# Editing an antibody Fv against ARAD1C25916p

Target, ARAD1C25916p from Saccharomycetales: MTNDLQYQFSVTVPFETSRQANIALKSLDPDPELKPDQLNKVLSVKGNDLCATFSAVTDRTLRVGVNSFFDNLNLVVECMDQLDTVRG

Starting Fv, numbered sequentially along each chain: VH: EVQLLESGGGLVQPGGSLRLSCAASGFIGRLAELSWVRQAPGKGLEWVSTIIWAASFTYDAESVKGRFTISRDNSKNTLYLQMNSLRAEDTAVYYCAKRPNKFRGGEPGKYLDPWGQGTLVTVSS VL: QSALTQPRSVSGSPGQSVTISCTGTRSDDGLLDYVSWYQQHPGKAPKVIIYDVSKRPSGVPDRFSGSKSGNTASLTISGLQAEDEADYYCSAYIDFAWLFGGGTKVTVL

Every structure and effect reported here was computed by a predictive model rather than measured.

## Mutant 1: VH L31→Q / VL V35→A

VH L31→Q / VL V35→A was predicted to destabilize the complex severely, so the starting design remained the running best. VH L31, in CDR-H1, had rested against target helix residues L73, N74 and V77, whereas VL V35 had no consistent target contact. The mutant could not be placed reliably. A polar amide may suit that largely greasy patch poorly, though the VL edit could also have contributed.

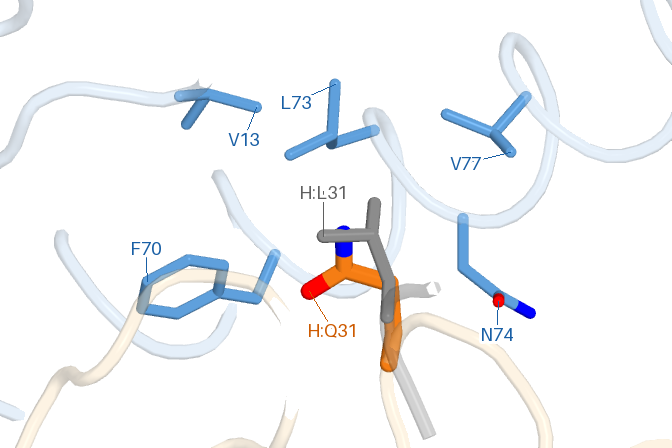
VH L31→Q, with the old side chain in gray, the new one in orange, and target residues including L73, N74 and V77 in blue. Throughout, dashed lines are the polar contacts of just the one model drawn; a bond that most other predictions lack is treated as absent in the text.

## Mutant 2: VH S56→D / VH N101→Q

Predicted affinity rose with VH S56→D / VH N101→Q, and both edits were carried forward. In CDR-H2, the serine had made no lasting contact, but the aspartate lay against target V11 and hydrogen-bonded to the T12 backbone. In CDR-H3, the asparagine had only grazed target N74 and E78, while the longer glutamine hydrogen-bonded to N74. Together these gains apparently outweighed a lost salt bridge between VL D95 and target R60.

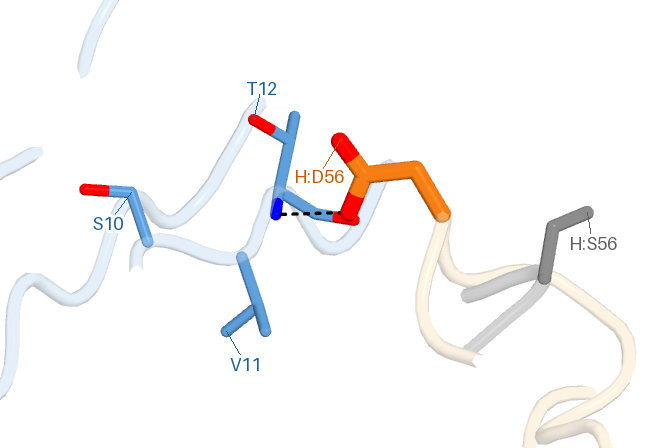
VH S56→D beside target S10, V11 and T12.

## Mutant 3: VH F57→L / VL D95→Y

VH F57→L / VL D95→Y was expected to reduce affinity sharply and was dropped. VH F57 had covered target F9, V66 and F70, and VL D95 had sat against target R63, V64 and N67. No dependable pose emerged. Either a smaller hydrophobic side chain or the loss of an acid near arginine could have been responsible.

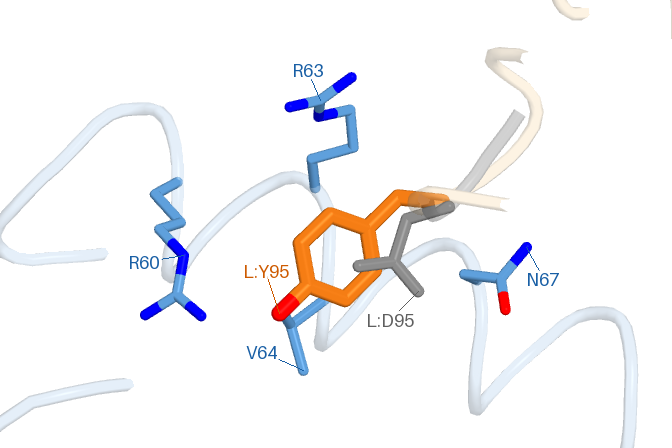
VL D95→Y laid onto the earlier design's pose, near target R60, R63, V64 and N67.

## Mutant 4: VL F96→Y

The predicted effect of VL F96→Y was strongly negative, and the running best kept its phenylalanine. That CDR-L3 ring had nestled among target R63, V66, N67 and F70. Tyrosine adds only a hydroxyl, yet the complex could no longer be modelled with confidence, suggesting that the site lacked room or a hydrogen-bond partner for it.

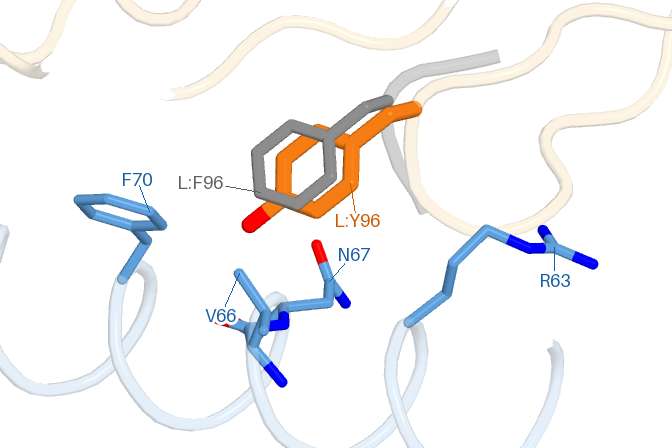
VL F96→Y among target R63, V66, N67 and F70.

## Mutant 5: VH I52→D / VH F57→I

With VH I52→D / VH F57→I, predicted affinity fell steeply, and neither edit was kept. Both original CDR-H2 residues had touched target F70, with VH F57 also reaching F9 and V66. The new arrangement was uncertain, but placing a charge beside this hydrophobic surface while removing an aromatic ring was plausibly costly.

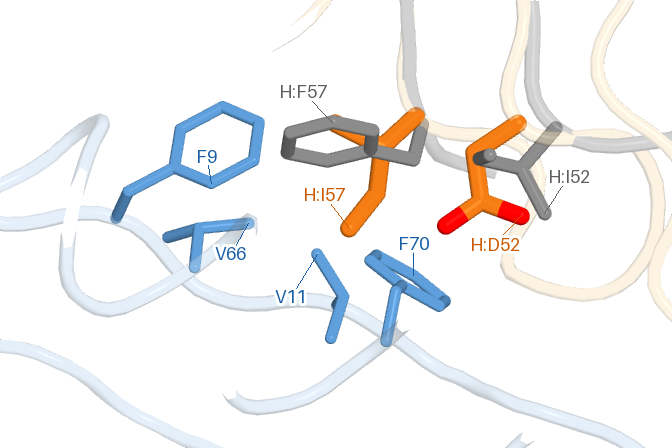
VH I52→D / VH F57→I laid onto the earlier design's pose, with target F9, V11, V66 and F70.

## Mutant 6: VH A55→L

VH A55→L was predicted to destabilize the complex greatly and was discarded. The alanine's methyl group had met target F70, and the leucine version had no trustworthy pose. Since both residues are nonpolar, size was the likely problem: a close contact may leave no space for a larger side chain.

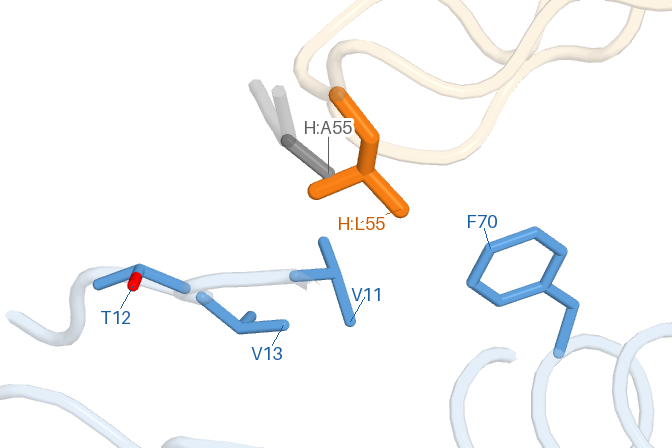
VH A55→L near target V11, T12, V13 and F70.

## Mutant 7: VH R30→N / VL Y93→L

Predicted affinity was much lower for VH R30→N / VL Y93→L, leaving the running best unchanged. VH R30 had touched target F15 and formed a salt bridge with D81, while VL Y93 had hydrogen-bonded to target N67. The mutant's contacts could not be established, but asparagine lacks the charge for that bridge, and a leucine side chain cannot hydrogen-bond. Either loss may have mattered.

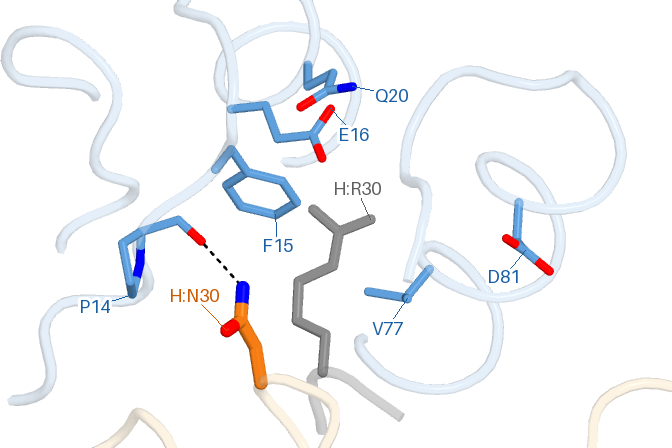
VH R30→N with target residues including F15, V77 and D81.

## Mutant 8: VH L31→W / VH F103→I

VH L31→W / VH F103→I was expected to enhance affinity greatly and became the running best. VH L31 had contacted target F70, L73 and N74. Tryptophan kept F70 and L73 and extended to strand residues V11, V13 and P14. VH F103 had touched target L75, whereas the isoleucine made no steady contact at this stage.

The pose shifted, separating VH R30 from target F15, and both VH F57 and VL F96 from target F70. The broad indole ring spanning helix and strand was the likeliest source of the gain, although neither edit was tested alone.

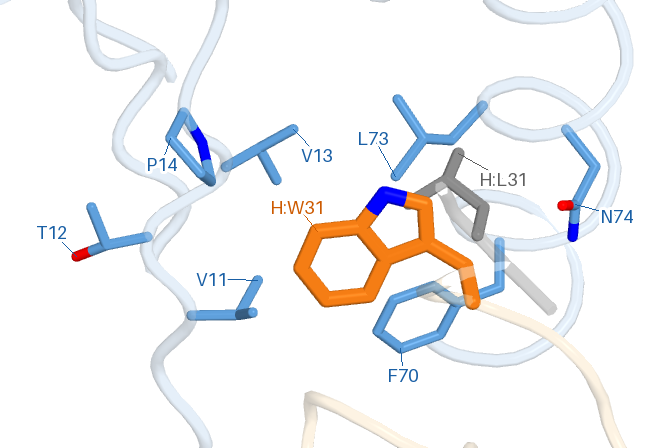
VH L31→W with target residues including V11, V13, P14, F70 and L73.

## Mutant 9: VH W31→K / VH K102→Y

VH W31→K / VH K102→Y had a large negative predicted effect and was not retained. VH W31 had bridged the target's strand and helix, and VH K102 had leaned on target E78. No reliable pose was found. Lysine probably replaced the flat nonpolar ring poorly, and losing a positive charge near E78 may have added to the cost.

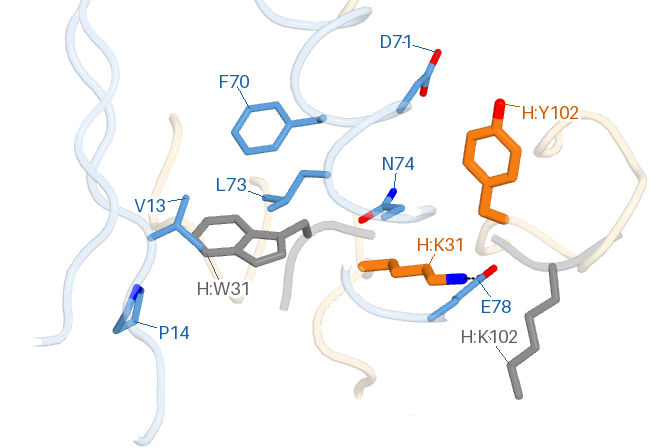
VH W31→K / VH K102→Y with target residues including V13, P14, F70, L73 and E78.

## Mutant 10: VH R30→Y / VH R99→K

Predicted affinity fell sharply with VH R30→Y / VH R99→K, so both arginines stayed. Tyrosine preserved the contact with target P14, but lysine did not reproduce the salt bridge from VH R99 to target D71. Packing also disappeared between VH P108 and target D71, and between VL Y93 and target N67. New CDR-L3 hydrogen bonds to target R63 and N67 did not compensate. This suggested that D71 needed arginine's reach and forked tip as well as its charge, though the tyrosine could have shared the blame.

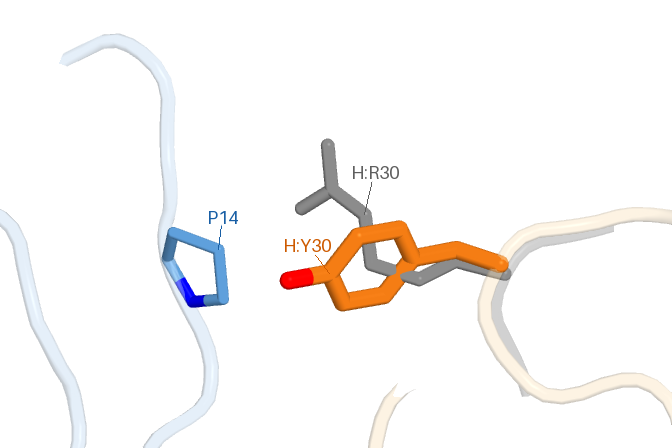
VH R30→Y next to target P14.

## Mutant 11: VH I52→D / VL F96→Y

VH I52→D / VL F96→Y was predicted to destabilize the complex heavily and was set aside. VH I52 had lain against target F70, and VL F96 against target R63, V66 and N67. Like the earlier mutants carrying either edit, this one gave no convincing pose, consistent with added polarity being unwelcome at one or both sites.

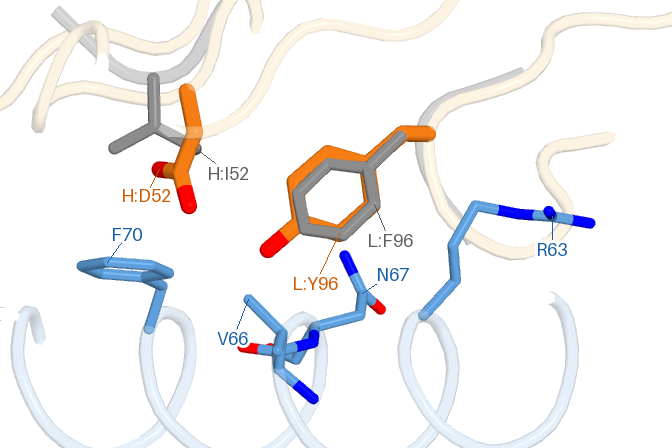
VH I52→D / VL F96→Y laid onto the earlier design's pose, with target R63, V66, N67 and F70.

## Mutant 12: VH P108→L

The predicted effect of VH P108→L was positive, and the edit joined the running best. The CDR-H3 proline had touched only target D71, while leucine also reached N74 and L75. VL D95 lost its packing against target R63, but the wider coverage of the helix appeared to be worth more. Releasing proline's backbone constraint may also have helped.

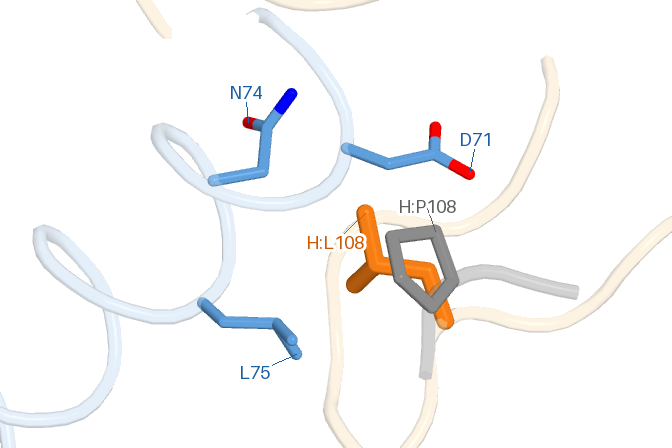
VH P108→L beside target D71, N74 and L75.

## Mutant 13: VH W31→R / VL F96→S

VH W31→R / VL F96→S was expected to reduce affinity drastically and went no further. It removed the VH ring that had covered target V11, V13, P14, F70 and L73, along with the VL ring beside target R63, V66 and N67. The resulting pose was too uncertain to interpret. Presumably a charged arginine and a small serine could not supply the lost nonpolar surface.

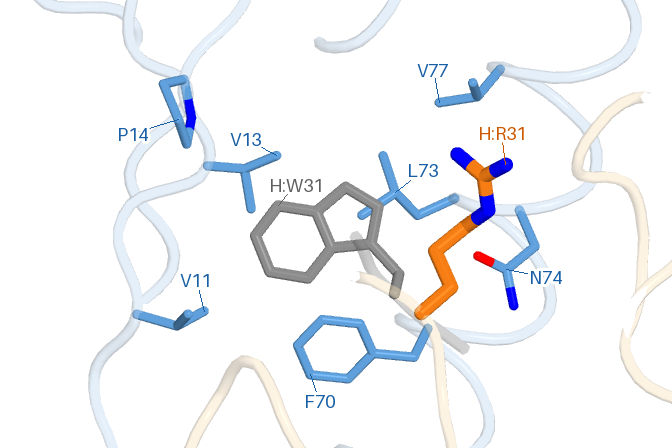
VH W31→R with target residues including V11, V13, P14, F70 and L73.

## Mutant 14: VH Y59→D

Predicted affinity was lower with VH Y59→D, so tyrosine remained. It had lain against target R63 and hydrogen-bonded to it. Aspartate kept the contact and formed a salt bridge, and VH T58 gained a backbone hydrogen bond to the same arginine, while VH R30 lost its bond to the target P14 backbone. A new salt bridge need not be a net gain: charges must shed water to pair, and the ring may have offered better packing.

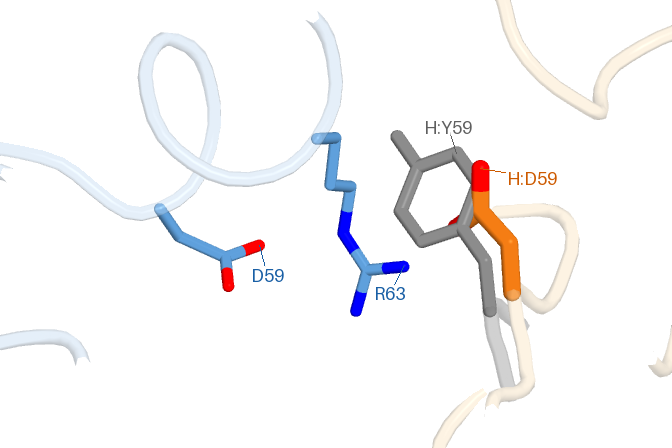
VH Y59→D near the target's own D59 and R63.

## Mutant 15: VH L108→A / VL F96→I

For VH L108→A / VL F96→I, predicted affinity was far lower, and the running best stood. Alanine gave up the leucine's contacts with target D71, N74 and L75. Isoleucine still met target R63 and N67 but missed V66. Despite some new contacts elsewhere, VH W31 lost a backbone hydrogen bond to target N74, and VH I103 lost a contact it had acquired with target L75. Both smaller side chains probably left the helix less well covered.

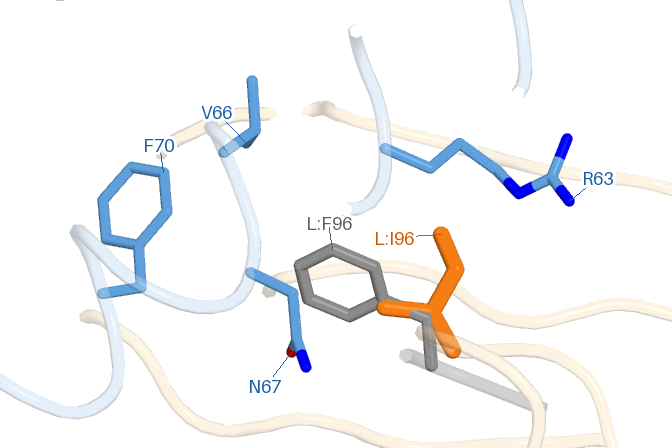
VL F96→I among target R63, V66, N67 and F70.

## Mutant 16: VH W31→F / VH L108→F

VH W31→F / VH L108→F was predicted to destabilize the complex and was not adopted. VH F31 held on to target V13, F70 and L73 and the backbone hydrogen bond to N74, but no longer reached V11 or P14. VH F108 touched the same target residues as leucine had. The contacts therefore pointed to the smaller ring at VH 31, without excluding a cost at VH 108.

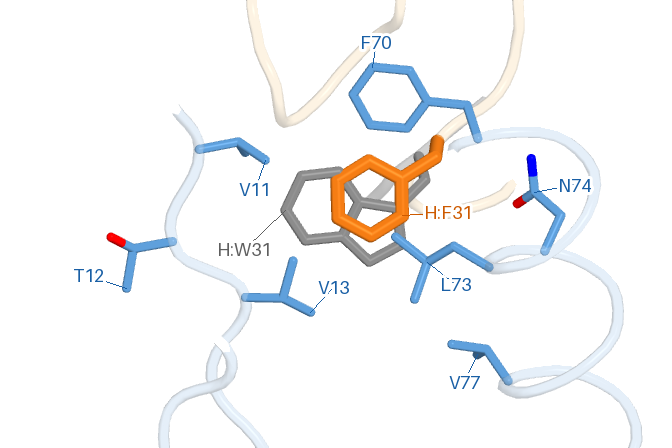
VH W31→F with target residues including V11, V13, F70, L73 and N74.

## The final design and what the target favors

Mutant 12 was the overall best, with far higher predicted affinity than the start and a confidently modelled interface. It carried VH L31→W / S56→D / N101→Q / F103→I / P108→L, with VL unchanged.

Final Fv: VH: EVQLLESGGGLVQPGGSLRLSCAASGFIGRWAELSWVRQAPGKGLEWVSTIIWAADFTYDAESVKGRFTISRDNSKNTLYLQMNSLRAEDTAVYYCAKRPQKIRGGELGKYLDPWGQGTLVTVSS VL: QSALTQPRSVSGSPGQSVTISCTGTRSDDGLLDYVSWYQQHPGKAPKVIIYDVSKRPSGVPDRFSGSKSGNTASLTISGLQAEDEADYYCSAYIDFAWLFGGGTKVTVL

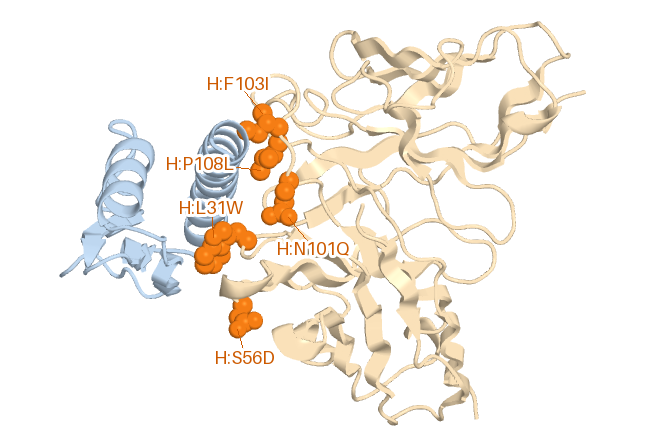
The whole final complex, with the target in pale blue, the binder in pale orange, and side chains that differ from the start as orange spheres.

The predictions favored hydrophobic coverage of the target's helix and neighboring strand: tryptophan at VH 31 spanning the two, leucine at VH 108 against target D71, N74 and L75, and phenylalanines at VH 57 and VL 96 around target V66. Beside target F70, they favored nonpolar VH I52 and small VH A55.

The preferred polar partners were VH R99 for target D71, VH Q101 for target N74, VH Y59 for target R63, VL Y93 for target N67, and VH R30 for the target P14 backbone.

Single edits argued against a hydroxyl on VL F96, extra bulk at VH 55 and aspartate at VH 59. Less directly, paired edits suggested avoiding polar, charged or smaller residues at VH 31, an acid at VH 52, lysine at VH 99, and smaller side chains at VH 57, VH 108 or VL 96.